# Nanobody recognition of a bacterial PIN domain

The target, a bacterial PIN domain-containing protein, presented a mixed surface: aliphatic and aromatic side chains on helices, bordered by charged residues and loops. A nanobody binding there had to cover nonpolar groups while finding partners for the polar atoms it shielded from water.

Target sequence: MRVVFDTTLLVAAARSIRGASYALLARLPDPAFQTVISVAVFTEYRAVLLRPENLRHRTAHEAEGFLDFLISTSQLQEVYFRWRPALPDPDDDLILELAVAARCRYIVTHNLRDFQGADQWGIATVTPGDFLKLIQKTT

Starting nanobody: QVQLQESGGGLVQPGGSLRLSCAASGTDDELIFMGWYRQAPGKERELVASIYNNKKTTYAESVEGRFTISRDNVKNTLYLQMNSLKPEDTAMYYCRDFFLGSWGQGTQVTVSS

The two are predicted to dock like this:
């Protein structure tokens, strides 16, 4: 199944190795699911992870190494359309546009409210914890 | 706190081999993104090799084909197999967890005839 990781998942993993967000990154690549990215979403990932408050003790080189790994394990999806605006936060529109274009089954996010309405396109929103439980049952 | 301890350094002649180990403690969780750095006297630390949990590896151009990074997830231990060692490989070698930013104390490798 194809899924999109919201940026909140990456930030949470950067804060703690004990949470579901880190556990999901530790599974990549995994036959149970395929992460997808677009140029716009990856640009957002990079911008957020390189902020001083998220980088913390890491060097920029190390953060870029992780981002390169994330590209190498993800499917690149081209997105040729944009919605104006579809969600309360325009940055969340990038995530939803990718999920629709790639026909993803899930958006994995800590902010479920931000993706209300995604079910119109047959896309479920789930927390990292619930998604981890879901893929552990199938494997 | 995660603690990293390097071992396996020493004195070796050119063309020789060493295997470095990095044992991780202070966590029950796997450390998913780790690497080896080295620092020669008067130089900055440089990345030598990295490994992501599912065996995606990278190498510095100067060591590719000679060094092999590997990992034992059961023992939570990172390895660096160094073959065909050269005098320019002389440095203090450090392991690092890239995600949490933890460093080891280092192990000295000296390649000298």
């Amino acid at each position: 199944m194809r899924v999109v990781f919201d940026t909140t998942l990456l930030v949470a993993a950067a804060r703690s190795i004990r949470g579901a967000s880190y556990a999901l990154l530790a599974r990549l690549p995994d036959p149970a699911f395929q992460t997808v990215i677009s140029v716009a979403v990856f640009t957002e990932y990079r911008a957020v992870l390189l902020r001083p408050e998220n980088l913390r003790h890491r060097t920029a080189h190390e953060a870029e190494g992780f981002l390169d790994f994330l590209i190498s394990t993800s499917q690149l999806q081209e997105v040729y359309f944009r919605w104006r605006p579809a969600l309360p936060d325009p940055d969340d529109d990038l995530i939803l546009e990718l999920a629709v274009a790639a026909r993803c089954r899930y958006i994995v996010t800590h902010n479920l409210r931000d993706f209300q309405g995604a079910d119109q396109w047959g896309i479920a929103t789930v927390t990292p914890g619930d998604f981890l439980k879901l893929i552990q049952k199938t494997t | 706190q995660v603690q990293l301890q390097e071992s396996g350094g020493g004195l070796v002649q050119p063309g020789g081999s060493l295997r470095l180990s990095c044992a991780a403690s202070g966590t029950d969780d796997e450390l998913i993104f780790m690497g080896w750095y080295r620092q020669a006297p008067g130089k900055e630390r440089e990345l030598v090799a990295s490994i992501y949990n599912n065996k995606k590896t990278t190498y510095a151009e100067s060591v590719e084909g000679r060094f092999t990074i590997s990992r034992d997830n059961v023992k939570n231990t990172l390895y660096l197999q160094m073959n065909s060692l050269k005098p320019e490989d002389t440095a203090m070698y450090y392991c690092r967890d890239f995600f949490l930013g933890s460093w080891g104390q280092g192990t000295q490798v000296t390649v000298s005839s």

All structures and outcomes here were computed, and no affinity was measured. Numbering runs sequentially along each chain rather than following an antibody scheme. Substitutions were made in the nanobody, and each variant was compared with the parent sequence, the best design up to that point.

## 1. p.Leu100Gly

In CDR3, p.Leu100Gly was predicted to be tolerated. Leucine had rested against target Ile17, whereas glycine formed a backbone hydrogen bond to target His57, possibly offsetting the lost packing. The parent sequence was kept.

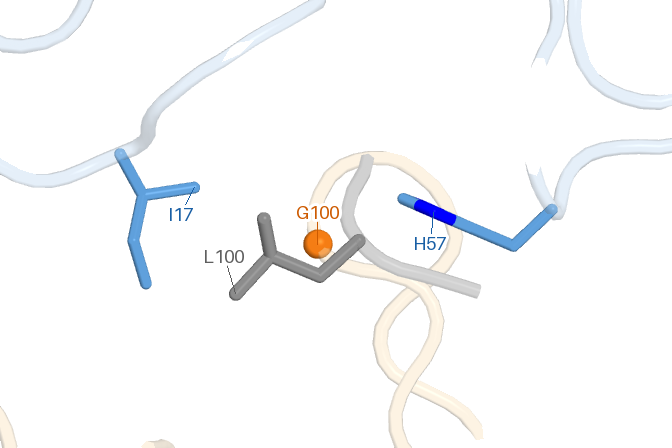
p.Leu100Gly with target Ile17 and His57; close-ups show old side chains in gray, new ones in orange and target residues in blue. The close-ups each come from a single predicted structure, whose polar contacts are dashed; the text follows the consensus of the predictions, so the two can differ.

## 2. p.Arg96Trp and p.Leu100Phe

The CDR3 pair p.Arg96Trp and p.Leu100Phe was predicted to be severely damaging, and no reliable complex emerged. Arg96 had formed a salt bridge with target Glu62 and a hydrogen bond to the target's His57 backbone. Tryptophan cannot supply that charge, although the added bulk at position 100 may also have mattered.

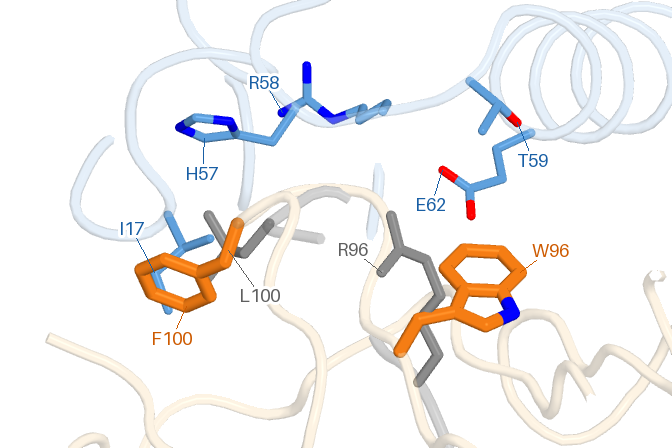
p.Arg96Trp and p.Leu100Phe with target Ile17, His57 and Glu62.

## 3. p.Leu31Val and p.Tyr52Asn

Combining p.Leu31Val in CDR1 with p.Tyr52Asn in CDR2 gave a much poorer predicted binder, with an uncertain orientation. Leu31 had only grazed the target, but Tyr52 had lain against target Phe66 and Phe69 and hydrogen-bonded to the target's Leu25 backbone. Putting a small amide against those rings was the likelier cause.

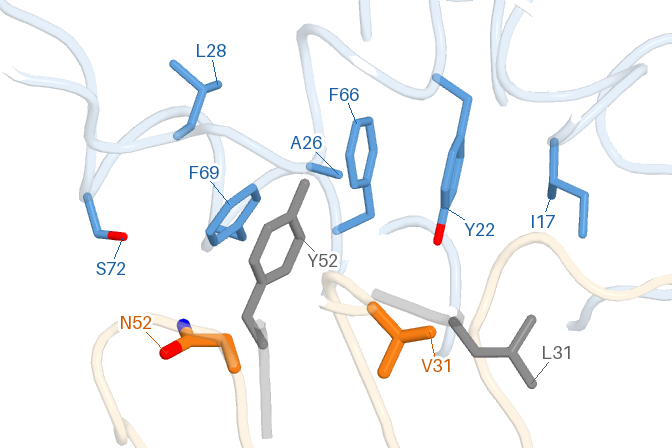
p.Leu31Val and p.Tyr52Asn with target Tyr22, Phe66 and Phe69.

## 4. p.Phe99Leu and p.Leu100Lys

Together, p.Phe99Leu and p.Leu100Lys were predicted to be highly damaging and left the binding mode unresolved. Phe99 had nestled among target Ala13, Tyr22, Leu25 and Phe66. Either losing its ring or placing a charge beside target Ile17 could have been responsible.

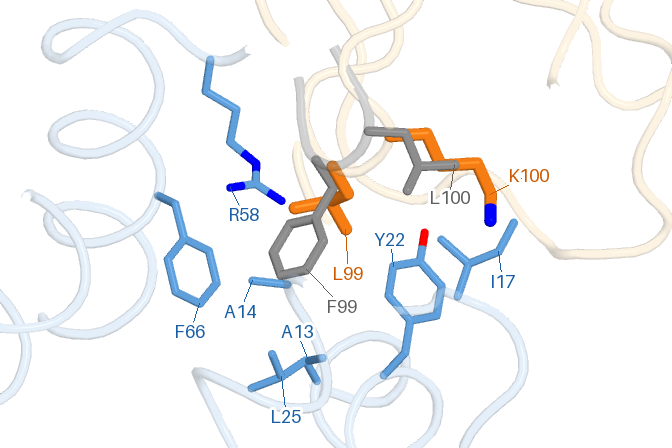
p.Phe99Leu and p.Leu100Lys, laid onto the parent's pose, with target Ala13, Ile17, Tyr22 and Phe66.

## 5. p.Tyr52Ser and p.Arg96Met

The variant carrying p.Tyr52Ser and p.Arg96Met was a far poorer predicted binder and could not be placed reliably. Serine was presumably too small to cover target Phe66 and Phe69, and methionine offered no charge to target Glu62. The two losses could not be separated.

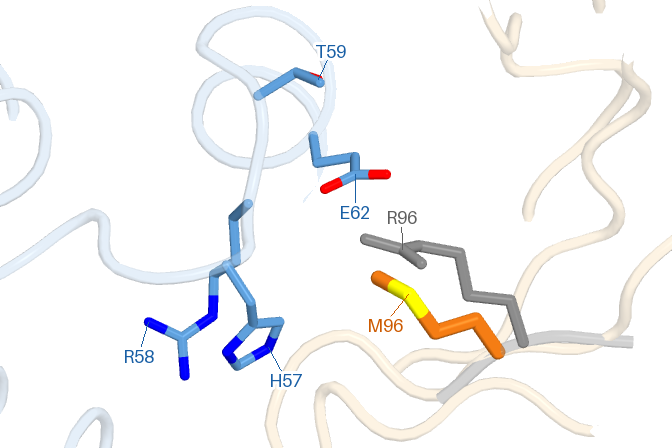
p.Arg96Met with target His57, Arg58 and Glu62.

## 6. p.Phe98Trp

Enlarging a CDR3 ring through p.Phe98Trp was predicted to be tolerated. Tryptophan lay against target Glu62, as phenylalanine had, and added a backbone hydrogen bond to target Arg58. Neighboring contacts shifted without net benefit, so the starting sequence remained the parent.

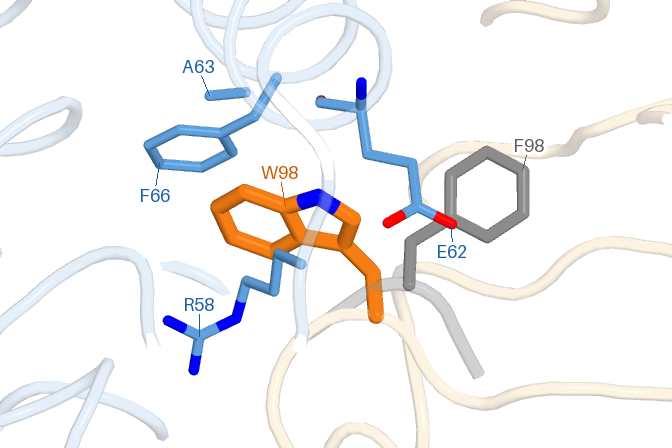
p.Phe98Trp with target Arg58, Glu62 and Phe66.

## 7. p.Glu30Pro and p.Tyr52Leu

Pairing p.Glu30Pro with p.Tyr52Leu produced a poorer predicted binder. The backbone hydrogen bond from CDR1 residue 30 to target Tyr22 disappeared with proline, which restricts the chain and lacks an amide hydrogen. Leu52 still reached target Phe69 but lost tyrosine's contacts with target Phe66 and Leu25. Either change may have contributed.

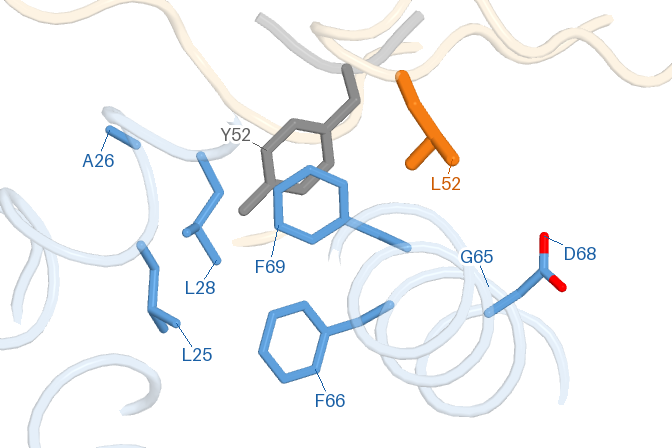
p.Tyr52Leu with target Leu25, Phe66 and Phe69.

## 8. p.Phe99His

The single substitution p.Phe99His yielded a much better predicted binder. Histidine kept phenylalanine's contacts with target Ala13, Tyr22 and Arg58, and traded target Leu25 and Phe66 for Ala14 and Ile17. It also hydrogen-bonded to the Ala13 backbone, suggesting that a polar ring suited this edge of the nonpolar patch in this parent. The variant became the parent sequence.

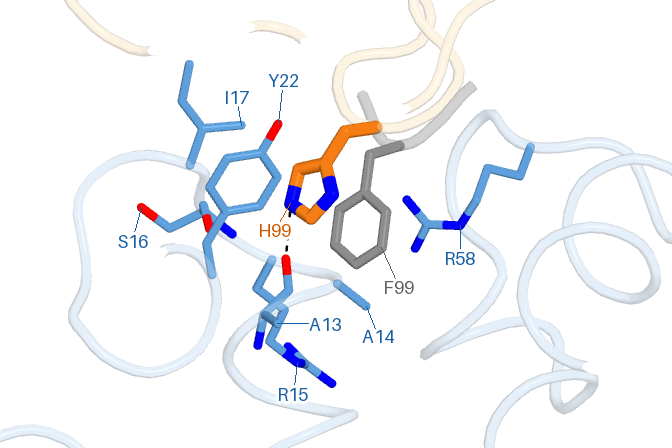
p.Phe99His with target Ala13, Ala14, Ile17 and Tyr22.

## 9. p.Asp29Ala, p.Phe98Gly and p.His99Phe

The combination of p.Asp29Ala, p.Phe98Gly and p.His99Phe was predicted to be damaging. Ala29 in CDR1 lost aspartate's salt bridge with target Arg18, Gly98 scarcely reached target Glu62, and Phe99 gave up the hydrogen bond to target Ala13. No single loss could be blamed.

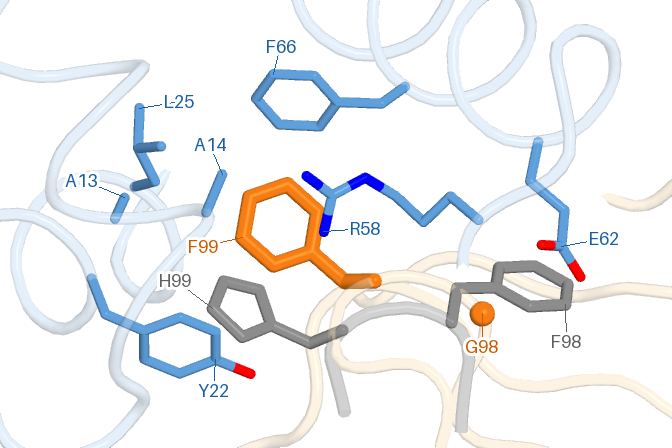
p.Phe98Gly and p.His99Phe with target Ala13, Tyr22, Arg58 and Glu62.

## 10. p.Phe98Pro

Introducing p.Phe98Pro gave a far poorer predicted binder, without a dependable model of the complex. Phenylalanine had packed against target Glu62. Proline may have constrained CDR3 in a way this parent could not accommodate.

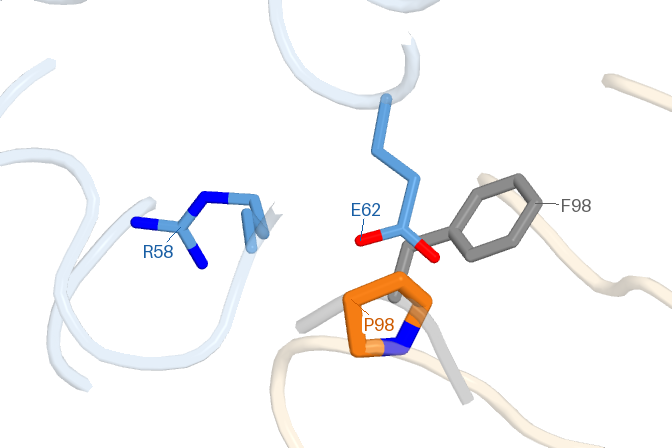
p.Phe98Pro with target Arg58 and Glu62.

## 11. p.Phe33Gln and p.His99Phe

Joining p.Phe33Gln in CDR1 with p.His99Phe was predicted to be advantageous. Gln33 touched target Phe66 but relinquished Tyr22 and Phe69, while Phe99 preserved histidine's packing without its hydrogen bonds. Nanobody Asn53 gained a hydrogen bond to the target's Leu25 backbone. These contacts did not readily explain the improvement. Both substitutions entered the parent sequence.

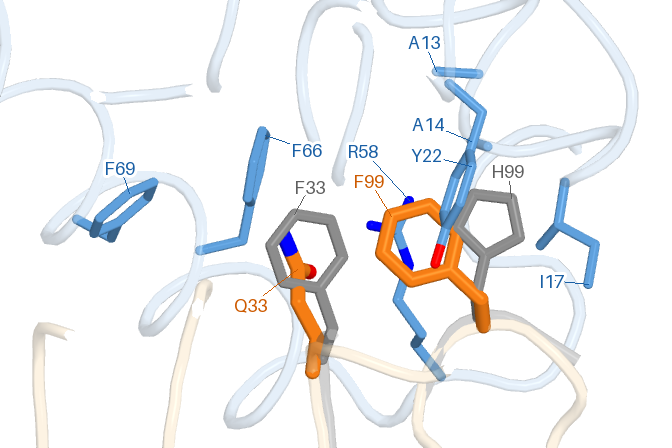
p.Phe33Gln and p.His99Phe with target Ala13, Tyr22, Phe66 and Phe69.

## 12. p.Gly101Phe

In CDR3, p.Gly101Phe was predicted to be severely damaging, and the nanobody's placement became uncertain. Glycine had just brushed target His57. A bulky ring may have crowded that loop, or CDR3 may have needed glycine's conformational freedom.

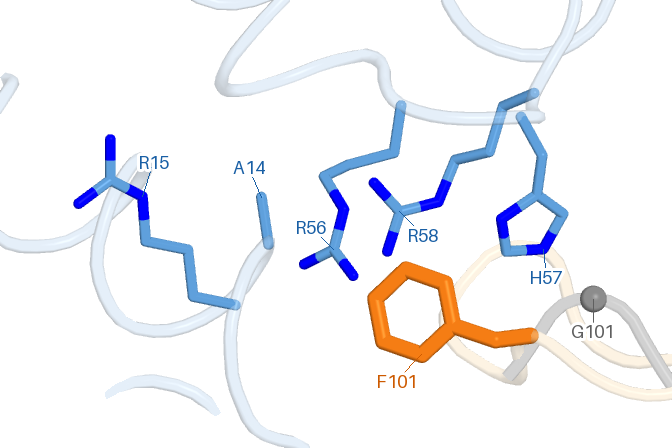
p.Gly101Phe with target Arg56, His57 and Arg58.

## 13. p.Phe98Pro

Tried in the Gln33 parent, p.Phe98Pro again gave a much poorer predicted binder. Proline met target Arg58 and Glu62 just as phenylalanine had, so local packing did not explain the decline. CDR1 contacts shifted: nanobody Ile32 engaged target Tyr22, while Asp29, Glu30 and Gln33 lost interactions.

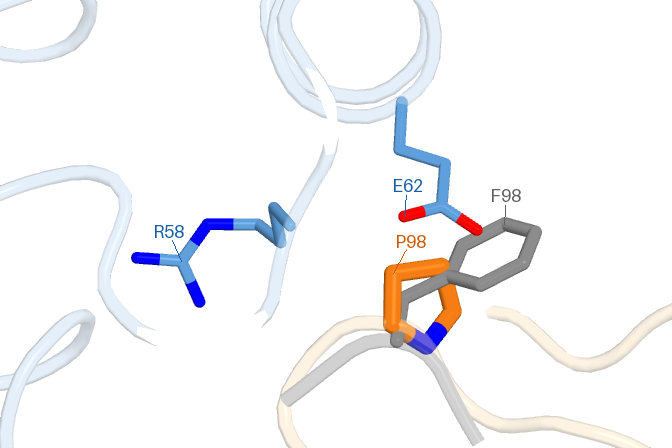
p.Phe98Pro with target Arg58 and Glu62.

## 14. p.Leu31Lys, p.Asn54Asp and p.Phe98Pro

The variant with p.Leu31Lys, p.Asn54Asp and p.Phe98Pro was a better predicted binder. Residue 31 remained peripheral, residue 54 in CDR2 made no persistent contact before or after, and Pro98 still met target Arg58 and Glu62. Nanobody Ile32 gained contacts with target Tyr22 and Leu25, and Glu30 kept the hydrogen bond to Tyr22 that it had lost with proline alone. One or both charged residues apparently changed how proline was accommodated, though the mechanism was unclear. All three were carried forward.

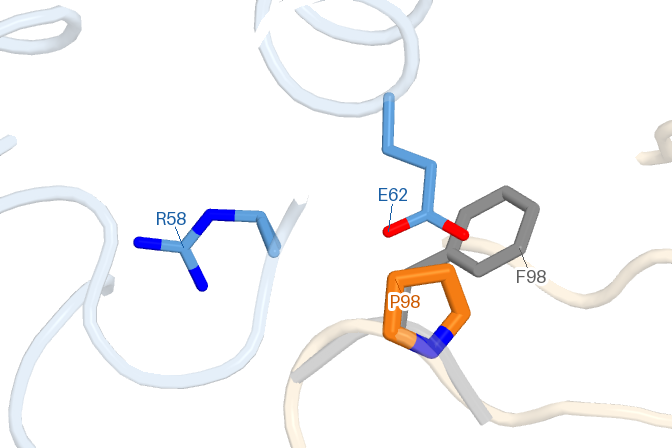
p.Phe98Pro with target Arg58 and Glu62.

## 15. p.Arg96Gln

On its own, p.Arg96Gln was predicted to be highly damaging, leaving no trustworthy binding geometry. Glutamine can form hydrogen bonds but is shorter than arginine and neutral. The result pointed to a need for arginine's reach and charge between target Glu62 and His57.

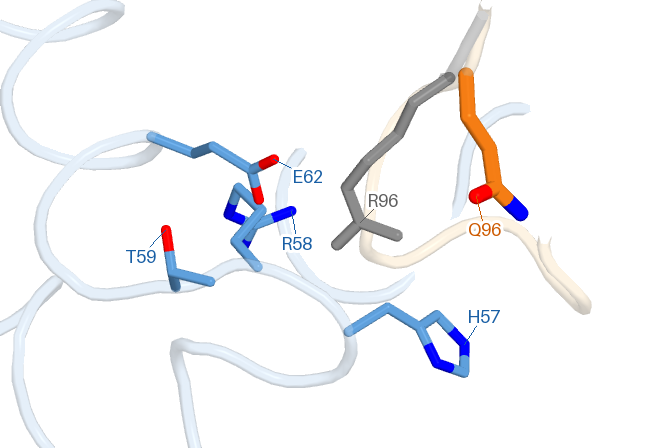
p.Arg96Gln, laid onto the parent's pose, with target His57 and Glu62.

## 16. p.Tyr52Ala and p.Leu100Phe

A far poorer predicted binder, with no well-defined complex, resulted from p.Tyr52Ala and p.Leu100Phe. Alanine probably left uncovered the patch of target Gly65, Phe66 and Phe69 that tyrosine had occupied. Phenylalanine might also have fitted badly beside target Ile17.

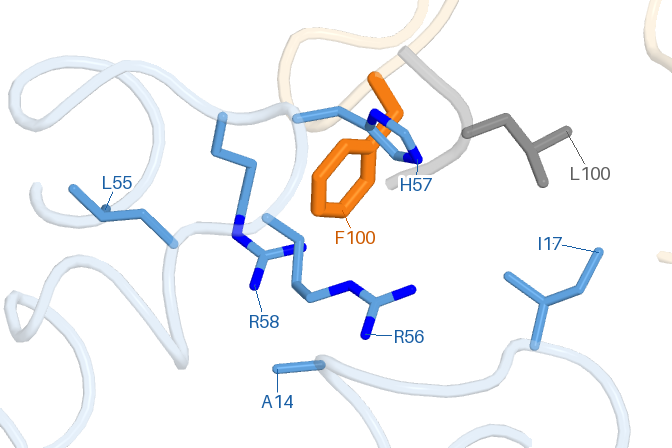
p.Leu100Phe, laid onto the parent's pose, with target Ile17, His57 and Arg58.

## 17. p.Tyr52Leu and p.Leu100Ala

The pair p.Tyr52Leu and p.Leu100Ala was predicted to be tolerated. Leu52 covered target Gly65, Phe66 and Phe69 as tyrosine had, suggesting that nonpolar bulk could suffice in this background. Ala100 largely withdrew from target Ile17. The parent sequence was retained.

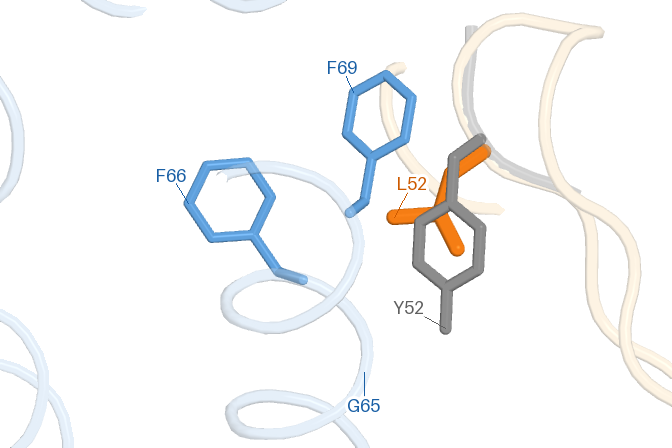
p.Tyr52Leu with target Gly65, Phe66 and Phe69.

## The resulting complex

Variant 14 was the best overall and a much better predicted binder than the starting nanobody, with a confidently modelled interface. It carried p.Leu31Lys, p.Phe33Gln, p.Asn54Asp and p.Phe98Pro, position 99 having returned to phenylalanine.

Final sequence: QVQLQESGGGLVQPGGSLRLSCAASGTDDEKIQMGWYRQAPGKERELVASIYNDKKTTYAESVEGRFTISRDNVKNTLYLQMNSLKPEDTAMYYCRDPFLGSWGQGTQVTVSS

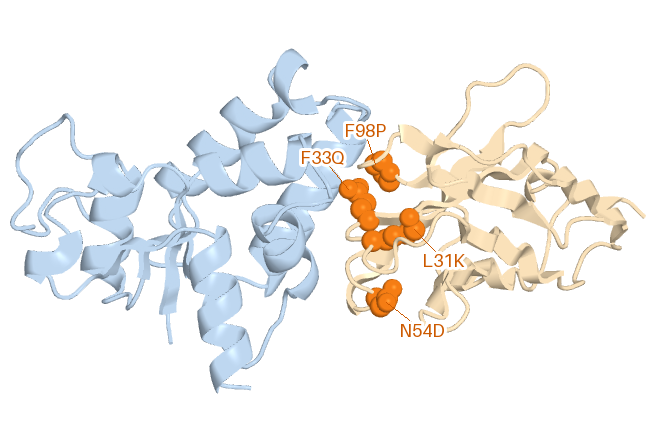
The final complex, with the target in pale blue, the nanobody in pale orange and side chains differing from the start as orange spheres.

## What the target asked of a binder

The predictions favored arginine at nanobody position 96, paired with target Glu62, which framework Tyr37 also hydrogen-bonded. They favored a large hydrophobic side chain at position 52 against target Phe66 and Phe69, and a ring at position 99 beside target Tyr22, with histidine or phenylalanine serving according to context. Nanobody Ile32 covered target Tyr22, Leu25, Ala26 and Phe66, while Gln33, Asn53 and Lys56 offered hydrogen bonds to the target's backbone.

The predictions disfavored removing the charge at position 96, adding bulk at 101, and introducing proline at 98 without its accompanying substitutions. Small residues at 52, and phenylalanine or lysine at 100, appeared only in damaging pairs and so warranted caution, whereas shrinking residue 100 was predicted to be tolerated.